# Nanobody design review: a metal-sulfur cluster enzyme

The target was a predicted metal-sulfur cluster biosynthetic enzyme (MinD N-terminal domain family) from Methanopyri, possibly a single domain of it.

Target sequence: MPSEEEVLKELKKVKDPHTGLDIVSMRLVEEVNADEENIEVVVRPTNPFCPSALMIVEQVKATLESAFEGVNVDVKLVGHVLTEEEE

Starting nanobody, numbered sequentially rather than by an antibody scheme: QVQLVESGGGLVQAGGSLRLSCAASGYTSSINATGWYRQAPGKERELVAGINSRGTRTYYADSVKGRFTISRDNAKNTVYLQMNSLKPEDTAVYYCAALRHRRGLDVYWGQGTQVTVSS

Folding the sequences together gives this model.
Amino acid sequence: MPSEEEVLKELKKVKDPHTGLDIVSMRLVEEVNADEENIEVVVRPTNPFCPSALMIVEQVKATLESAFEGVNVDVKLVGHVLTEEEE
Amino acid sequence: QVQLVESGGGLVQAGGSLRLSCAASGYTSSINATGWYRQAPGKERELVAGINSRGTRTYYADSVKGRFTISRDNAKNTVYLQMNSLKPEDTAVYYCAALRHRRGLDVYWGQGTQVTVSS
């Protein structure tokens, strides 16, 4: 069963390609929810216009899918101008 | 599952206009938003304009407001970027991205189309 602590350790492997710093240290990981079948990660970029946020989401999904086989991984991006729904 | 093909780039003189197209194919009904990004040599890729799938919300970077217009034709699954009053600083590779956000975010990028604005 993946724990939130184990998920966060894996997320430290994901770097912002612009800064070279891991996304956990940059405080981009807003939430982690994990159970035996599902991992959900909520990412909030520091800049709502930045395309690095989109690339980070893709890398988070790939990293967690590789580390936790058989677990459904959902990554949500909040606070980005293109993922904000109508108010 | 979603393929994006950009077109409409080219060489144009300052003050000129170009219209970029981003044609989507495949499983397009679930796309929530499409954005145009650009990347000049030695610079970060930046968001230029965006539009939601319903066409009710648009976004423009400050550097292009009043000059660029994003629109969509849902019958053709195509998003357009009309670029008017072009400046040399608009020179970049322009990329479209389609975003699907249901059980998480999926991002689909086009290959990019070069826009070159000569002075």

All structures and effects on binding here were computed, not measured.

## 1. Binder positions 35 and 56

The first candidate changed glycine 35 to asparagine in CDR1 and threonine 56 to aspartate in CDR2. Gly35 had grazed target Leu82, and Thr56 had hydrogen-bonded to target Glu86.

The pair made the binder much less sticky in the prediction, so the starting design remained the reference, the best so far. No reliable pose emerged. Crowding near target Leu82 and repulsion from Glu86 were both plausible causes.

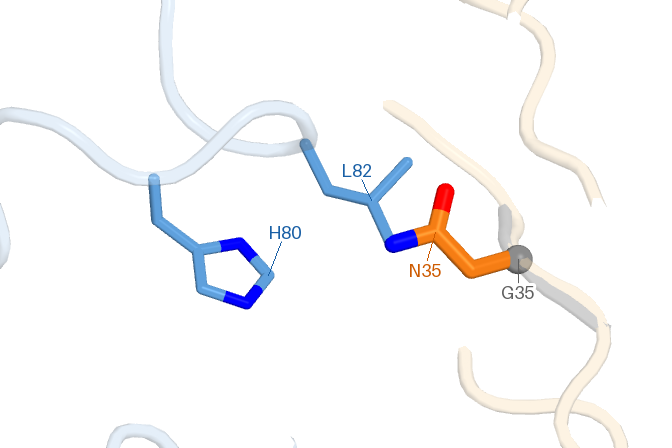
Glycine 35 to asparagine, overlaid on the earlier pose near target His80 and Leu82, with the old side chain gray, the new orange and target residues blue. Each close-up shows one of several predicted models, with close polar atoms joined by dashes; a bond that most other predictions lack is treated as absent in the text.

## 2. Binder position 57

This candidate changed arginine 57 to histidine in CDR2, where the arginine had rested against target Glu86.

The binder was predicted to bind less tightly, and the swap was dropped. Its placement was uncertain, but a shorter, mostly neutral side chain probably suited the target's acidic tail less well.

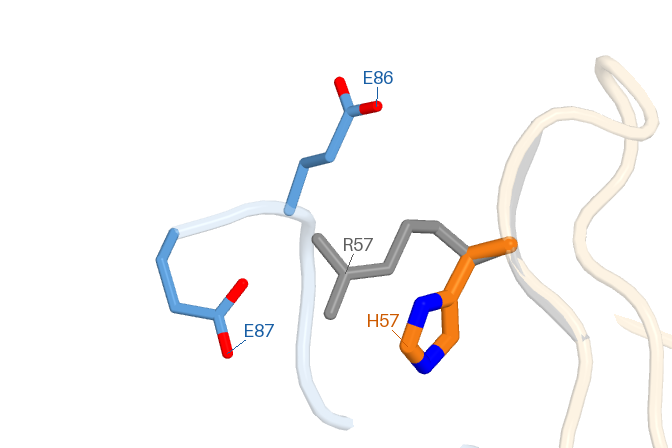
Arginine 57 to histidine, overlaid on the earlier pose near target Glu86 and Glu87.

## 3. Binder position 99

In CDR3, the swap was leucine 99 to glutamine. The leucine had packed against target Leu82.

The reference remained by far the better predicted binder. The candidate had no dependable pose; a long polar side chain may have been poorly tolerated beside the target's leucine.

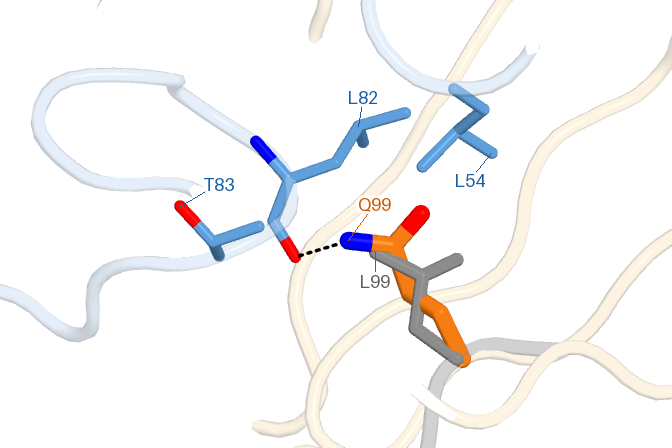
Leucine 99 to glutamine, with target Leu54, Leu82 and Thr83.

## 4. Binder positions 54 and 101

This candidate combined arginine 54 to serine in CDR2 with histidine 101 to glutamine in CDR3. Arg54 had made no lasting contact, and His101 had only brushed target Lys76 and Thr83.

The swaps made the modelled binder stickier, and it became the reference. Gln101 packed against target Lys76, Leu77 and Thr83 and hydrogen-bonded to the Leu77 backbone, while Ser54 grazed target Glu86. The flexible amide's reach offered a likely explanation, although neither swap was tested alone.

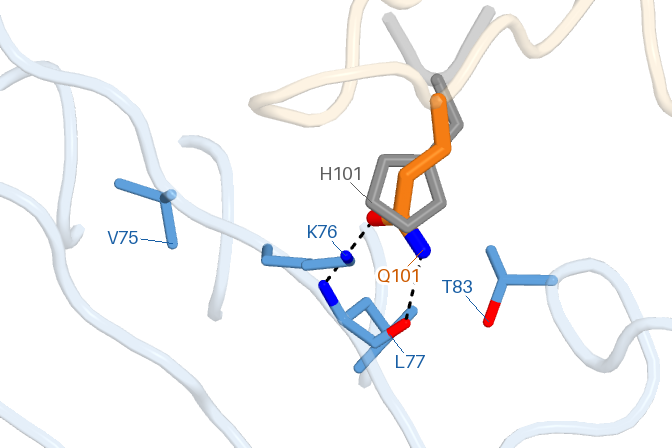
Histidine 101 to glutamine, with target Val75, Lys76, Leu77 and Thr83.

## 5. Binder positions 101 and 105

Two CDR3 swaps came together: glutamine 101 to histidine and leucine 105 to valine. Gln101 had bonded to the target's Leu77 backbone. Leu105 had packed on target Val57 and Leu77 and paired backbones with Val75.

Predicted binding weakened, and both swaps were discarded. Val105 kept the leucine's contacts, whereas His101 lost the hydrogen bond and merely skimmed target Thr83. That pointed toward position 101 without clearing the valine.

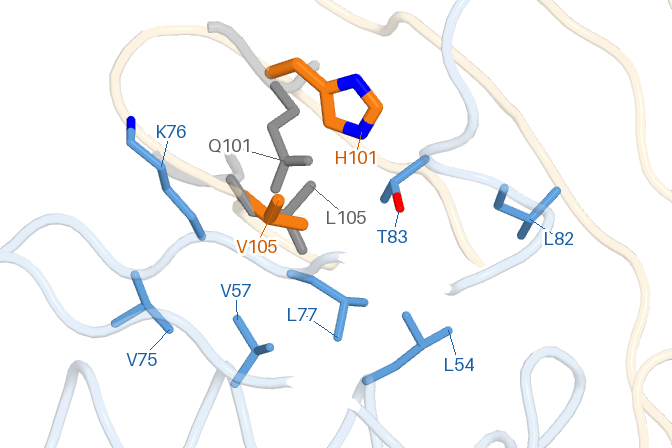
Leucine 105 to valine and glutamine 101 to histidine, with target Val57, Val75, Leu77 and Thr83.

## 6. Binder position 101

Next came glutamine 101 to threonine alone, replacing the residue that had touched target Lys76, Leu77 and Thr83.

The reference stayed far ahead in predicted binding, and the candidate could not be placed with confidence. Threonine was probably too short to reach the target backbone, suggesting that polarity alone was insufficient.

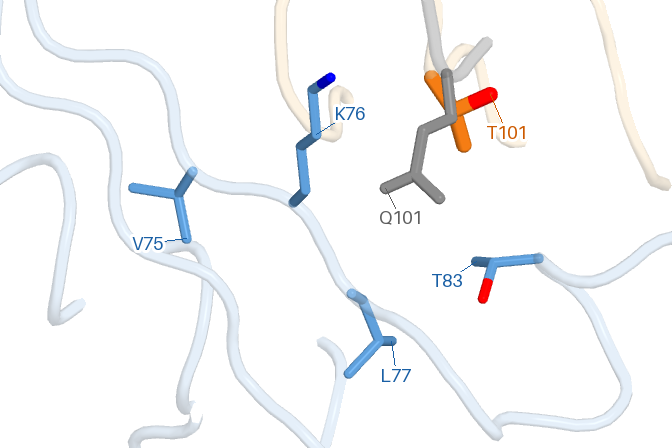
Glutamine 101 to threonine, with target Val75, Lys76, Leu77 and Thr83.

## 7. Binder position 104

This candidate changed glycine 104 to leucine in CDR3. The glycine had lightly touched the target strand at Asp74, Val75 and Lys76.

The swap left the binder far less sticky in the model and was rejected. No convincing pose formed. Leucine's bulk may have obstructed the neighboring backbone pairing between binder Leu105 and target Val75.

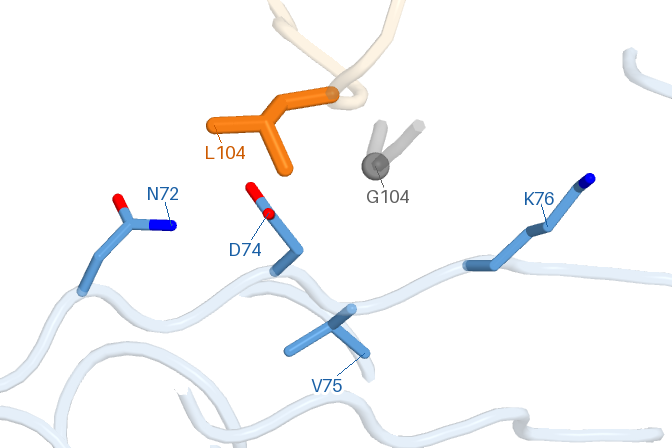
Glycine 104 to leucine, overlaid on the earlier pose near target Asp74, Val75 and Lys76.

## 8. Binder position 57

The swap was arginine 57 to tryptophan. In the current reference, this arginine had grazed target Val81, Glu84 and Glu85.

The binder was expected to hold the target less tightly, so arginine stayed. Trp57 packed on target Val81, but binder Arg45 lost target Met55 and binder Gln101 lost target Thr83. As with histidine, giving up positive charge near the acidic tail probably hurt.

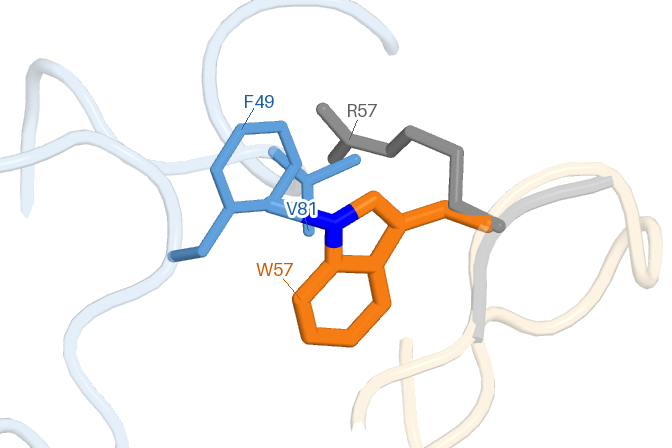
Arginine 57 to tryptophan, with the old binder overlaid on the new pose near target Phe49 and Val81.

## 9. Binder position 50

In CDR2, this candidate changed glycine 50 to isoleucine. The glycine had made slight contact with target Leu82.

The reference remained the better binder by prediction. Ile50 packed on target Leu82, but binder Leu47 lost that same partner, and binder Glu44 and Arg45 lost target Pro17 and Met55. The added bulk seemed to displace existing packing, which a new salt bridge from binder Arg57 to target Glu86 did not offset.

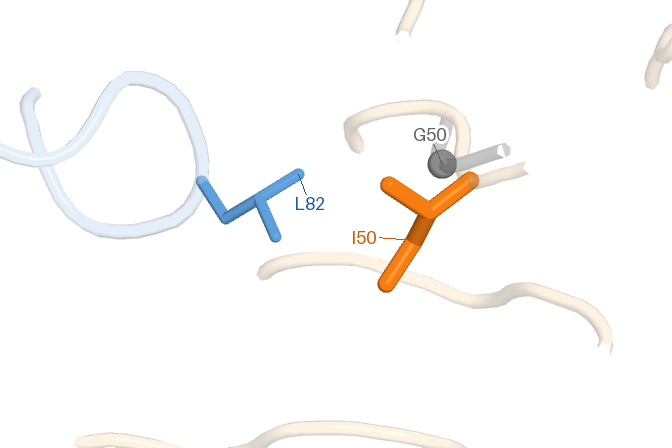
Glycine 50 to isoleucine, with target Leu82.

## 10. Binder position 99

The swap was leucine 99 to threonine. The leucine had by now been packing against both target Leu54 and Leu82.

This made the binder stickier in the prediction, and the candidate became the reference. Thr99 kept the contact with target Leu54 and hydrogen-bonded to the Leu82 backbone, although binder Arg45 and Leu47 lost some packing. Unlike the longer glutamine, threonine apparently placed its polar group at the right distance while retaining a methyl for packing.

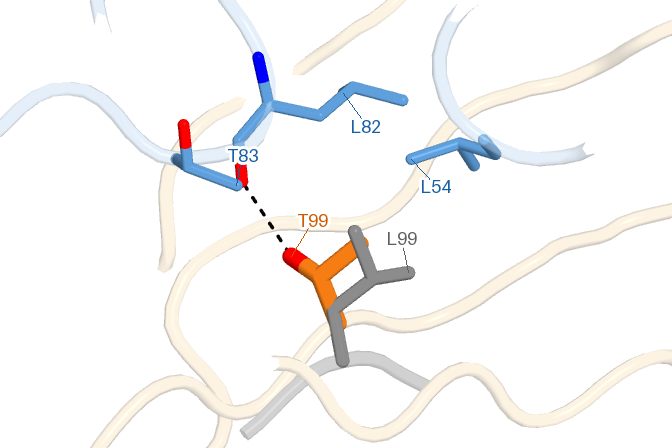
Leucine 99 to threonine, with target Leu54, Leu82 and Thr83.

## 11. Binder positions 102 and 105

This candidate paired arginine 102 to glutamate with leucine 105 to tyrosine, both in CDR3. Arg102 had formed a backbone hydrogen bond to target Lys76. Leu105 had packed on target Val57, Leu77 and Thr83 and paired backbones with Val75.

Predicted binding fell sharply, and neither swap was kept. There was no trustworthy pose. Tyrosine may have overfilled the leucine's site, or the added negative charge may have disagreed with this acidic target.

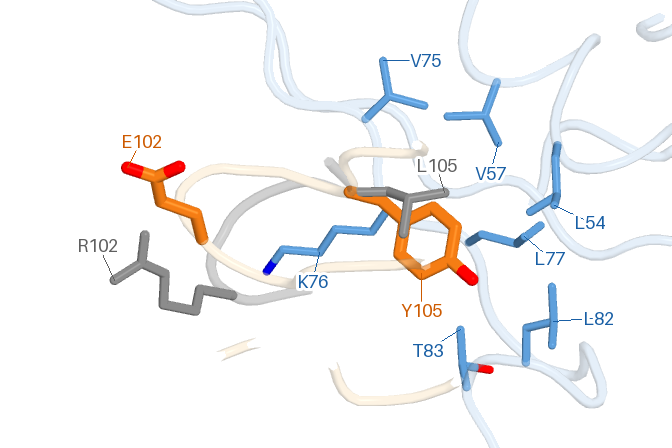
Leucine 105 to tyrosine and arginine 102 to glutamate, with target Val57, Val75, Lys76 and Leu77.

## 12. Binder position 56

Here the swap was threonine 56 to serine. In the reference, the threonine had only just reached target Glu86.

The candidate roughly matched the reference in predicted binding and did not replace it. Ser56 made no persistent contact, suggesting that the threonine's methyl contributed little.

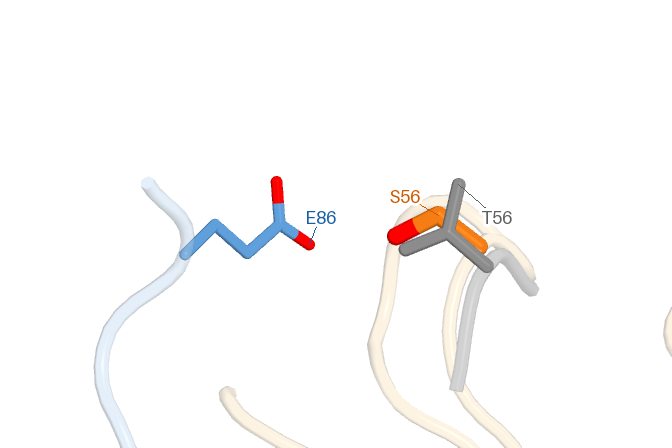
Threonine 56 to serine, with target Glu86.

## 13. Binder position 104

This candidate changed glycine 104 to alanine, at the light contact with target Asp74, Val75 and Lys76.

The modelled binder became stickier and took over as the reference. Ala104 packed on target Asp74. Elsewhere, binder Tyr37 and Arg45 gained packing on target Met55, and binder Leu47 formed a backbone hydrogen bond with target Pro51. A methyl probably filled a space too small for leucine, and may also have stiffened the loop.

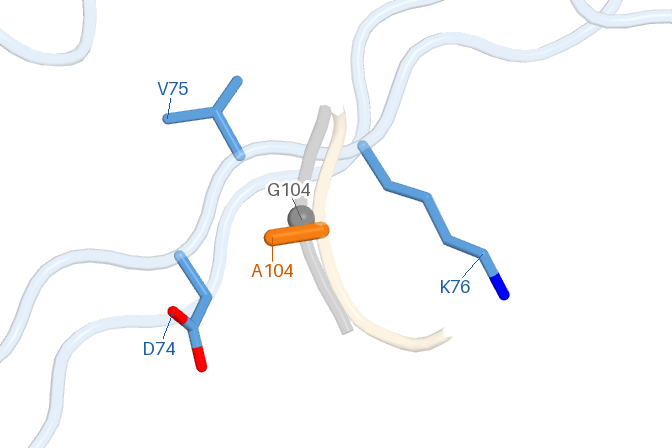
Glycine 104 to alanine, with target Asp74, Val75 and Lys76.

## 14. Binder position 33

In CDR1, the swap was alanine 33 to glycine. The alanine had packed against target Leu82.

The binder was predicted to bind about as tightly as the reference, which was retained. Gly33 only brushed target Leu82, so the methyl's contact appeared dispensable.

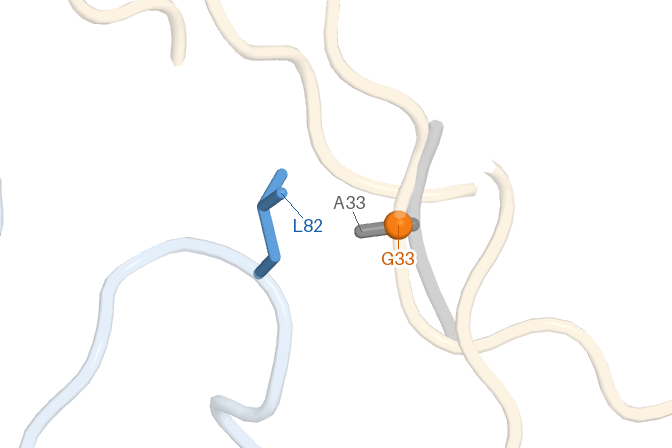
Alanine 33 to glycine, with target Leu82.

## 15. Binder positions 56 and 59

This candidate combined threonine 56 to serine with tyrosine 59 to serine in CDR2. Thr56 had no steady partner, while Tyr59 had packed on target Phe49 and Val81 and hydrogen-bonded to Glu84.

The reference remained much the stronger predicted binder, and the candidate lacked a reliable pose. Since Ser56 alone had been neutral on the previous reference, the tyrosine was the likely loss. Serine could supply neither its ring nor its reach.

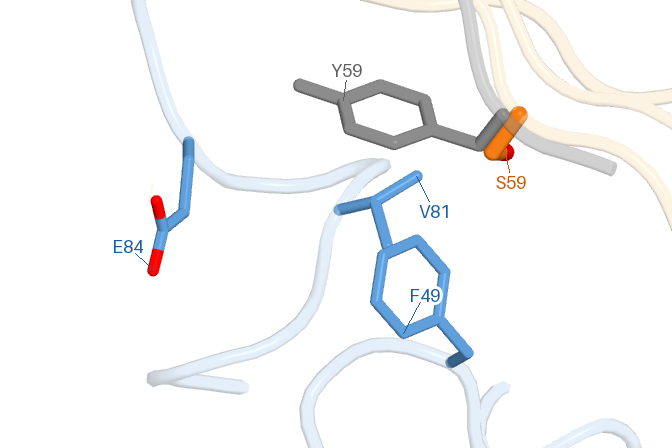
Tyrosine 59 to serine, with target Phe49, Val81 and Glu84.

## 16. Binder position 102

The swap was arginine 102 to aspartate. The arginine had been making only marginal contact with target Lys76.

The binder became less sticky in the prediction, so the swap was dropped. Asp102 grazed the same lysine, and binder Arg45 lost target Met55. Local contacts explained little, though longer-range repulsion from the acidic target would fit both this and the glutamate candidate.

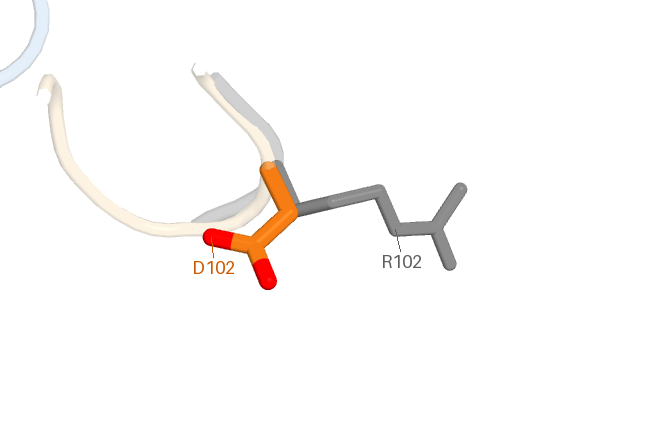
Arginine 102 to aspartate, with no target residue close enough to be drawn.

## 17. Binder position 107

In CDR3, this candidate changed valine 107 to proline. The valine had packed against Leu54 on the target helix.

Binding was predicted to be far weaker, and valine stayed. No confident placement was found. Proline restricts the backbone and lacks an amide hydrogen, so it may have distorted the loop.

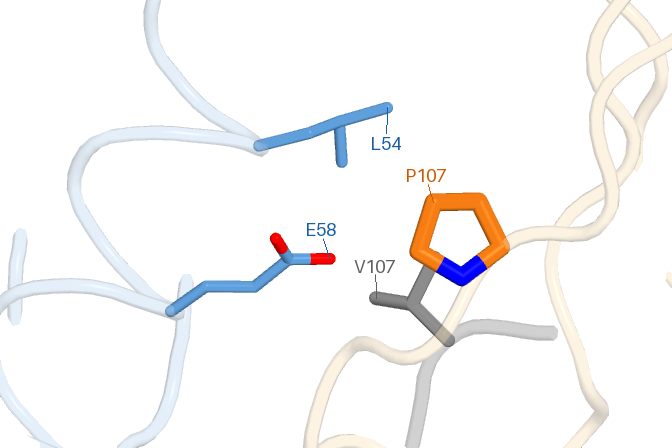
Valine 107 to proline, with target Leu54 and Glu58.

## 18. Binder positions 33 and 53

This candidate changed alanine 33 to tryptophan in CDR1 and serine 53 to tryptophan in CDR2. Ala33 had packed on target Leu82, and Ser53 had skimmed target Glu86.

The reference kept a wide lead in predicted binding. Trp33 packed on target Val81 and Leu82, and Trp53 made a backbone hydrogen bond to target Glu86. However, binder Tyr37, Leu47 and Tyr59 lost contacts with target Leu82, Pro51 and Val81, respectively. One or both rings probably disturbed the established fit.

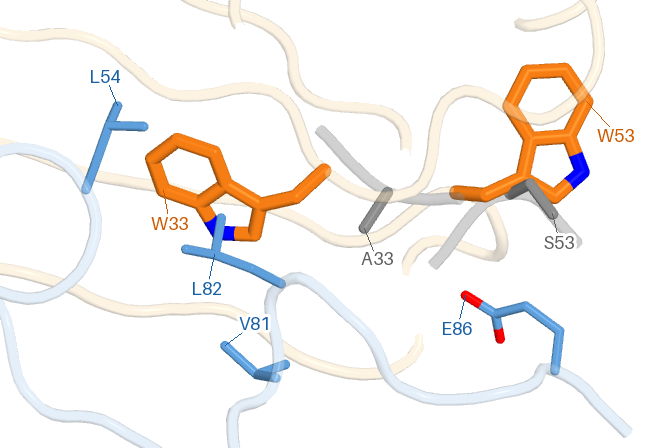
Alanine 33 to tryptophan and serine 53 to tryptophan, with target Leu54, Val81, Leu82 and Glu86.

## 19. Binder position 32

In CDR1, the swap was asparagine 32 to histidine. The asparagine had lightly touched target Leu82, Thr83, Glu84 and Glu86.

The modelled binder became much less sticky, and the swap was rejected. His32 packed on target Thr83 and hydrogen-bonded to the Glu84 backbone. These added contacts did not explain the decline.

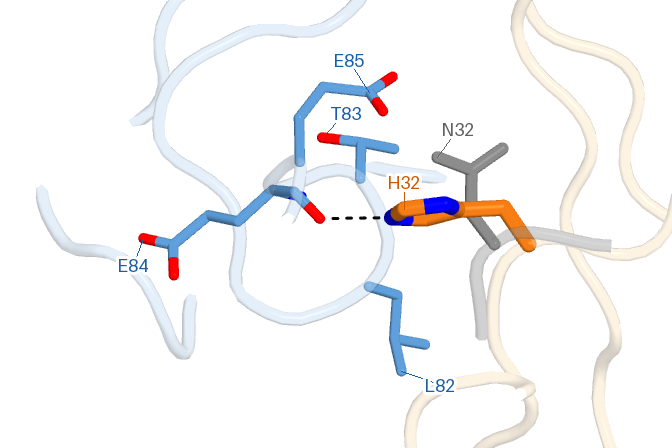
Asparagine 32 to histidine, with target Leu82, Thr83, Glu84 and Glu85.

## What the predictions favor

The best design was candidate 13, which carried arginine 54 to serine, leucine 99 to threonine, histidine 101 to glutamine and glycine 104 to alanine. It had a confidently modelled interface and far better predicted binding than the start.

Final sequence: QVQLVESGGGLVQAGGSLRLSCAASGYTSSINATGWYRQAPGKERELVAGINSSGTRTYYADSVKGRFTISRDNAKNTVYLQMNSLKPEDTAVYYCAATRQRRALDVYWGQGTQVTVSS

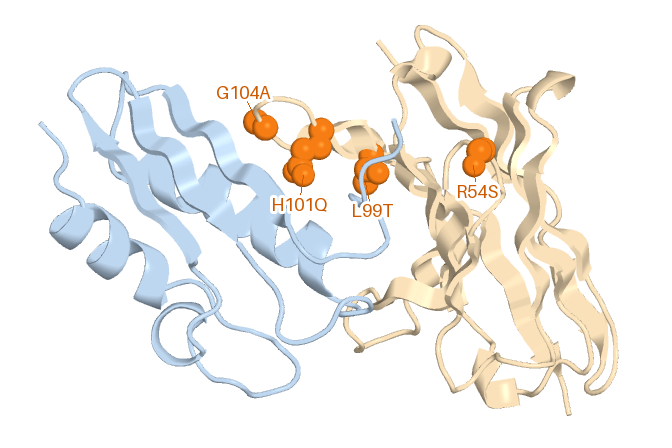
The final complex, with the target pale blue, the binder pale orange and side chains that differ from the start as orange spheres.

The predictions favored hydrophobic and aromatic cover for the target's nonpolar surface. Binder Tyr37, Val107 and Trp109 packed on target Leu54, binder Leu47 and Tyr59 on target Phe49, and binder Ala33, Tyr37 and Leu47 on target Leu82.

In CDR3, they favored side chains sized to the site. Binder Thr99 and Gln101 reached the target backbone at Leu82 and Leu77, and binder Ala104 fitted against target Asp74. Binder Leu105 packed on target Val57 and Leu77 while pairing backbones with Val75.

The target's acidic residues were met by positive or polar partners. Binder Arg57 formed a salt bridge with target Glu84, as did binder Arg103 with target Glu40 and Asp74. Binder Asn52 and Ser54 hydrogen-bonded to target Glu86.

The predictions disfavored bulk at binder positions 50 and 104, paired tryptophans at 33 and 53, histidine at 32, proline at 107, acid at 102, and replacing Arg57, Tyr59 or Gln101. New contacts tended to pay off only when most of the existing fit survived.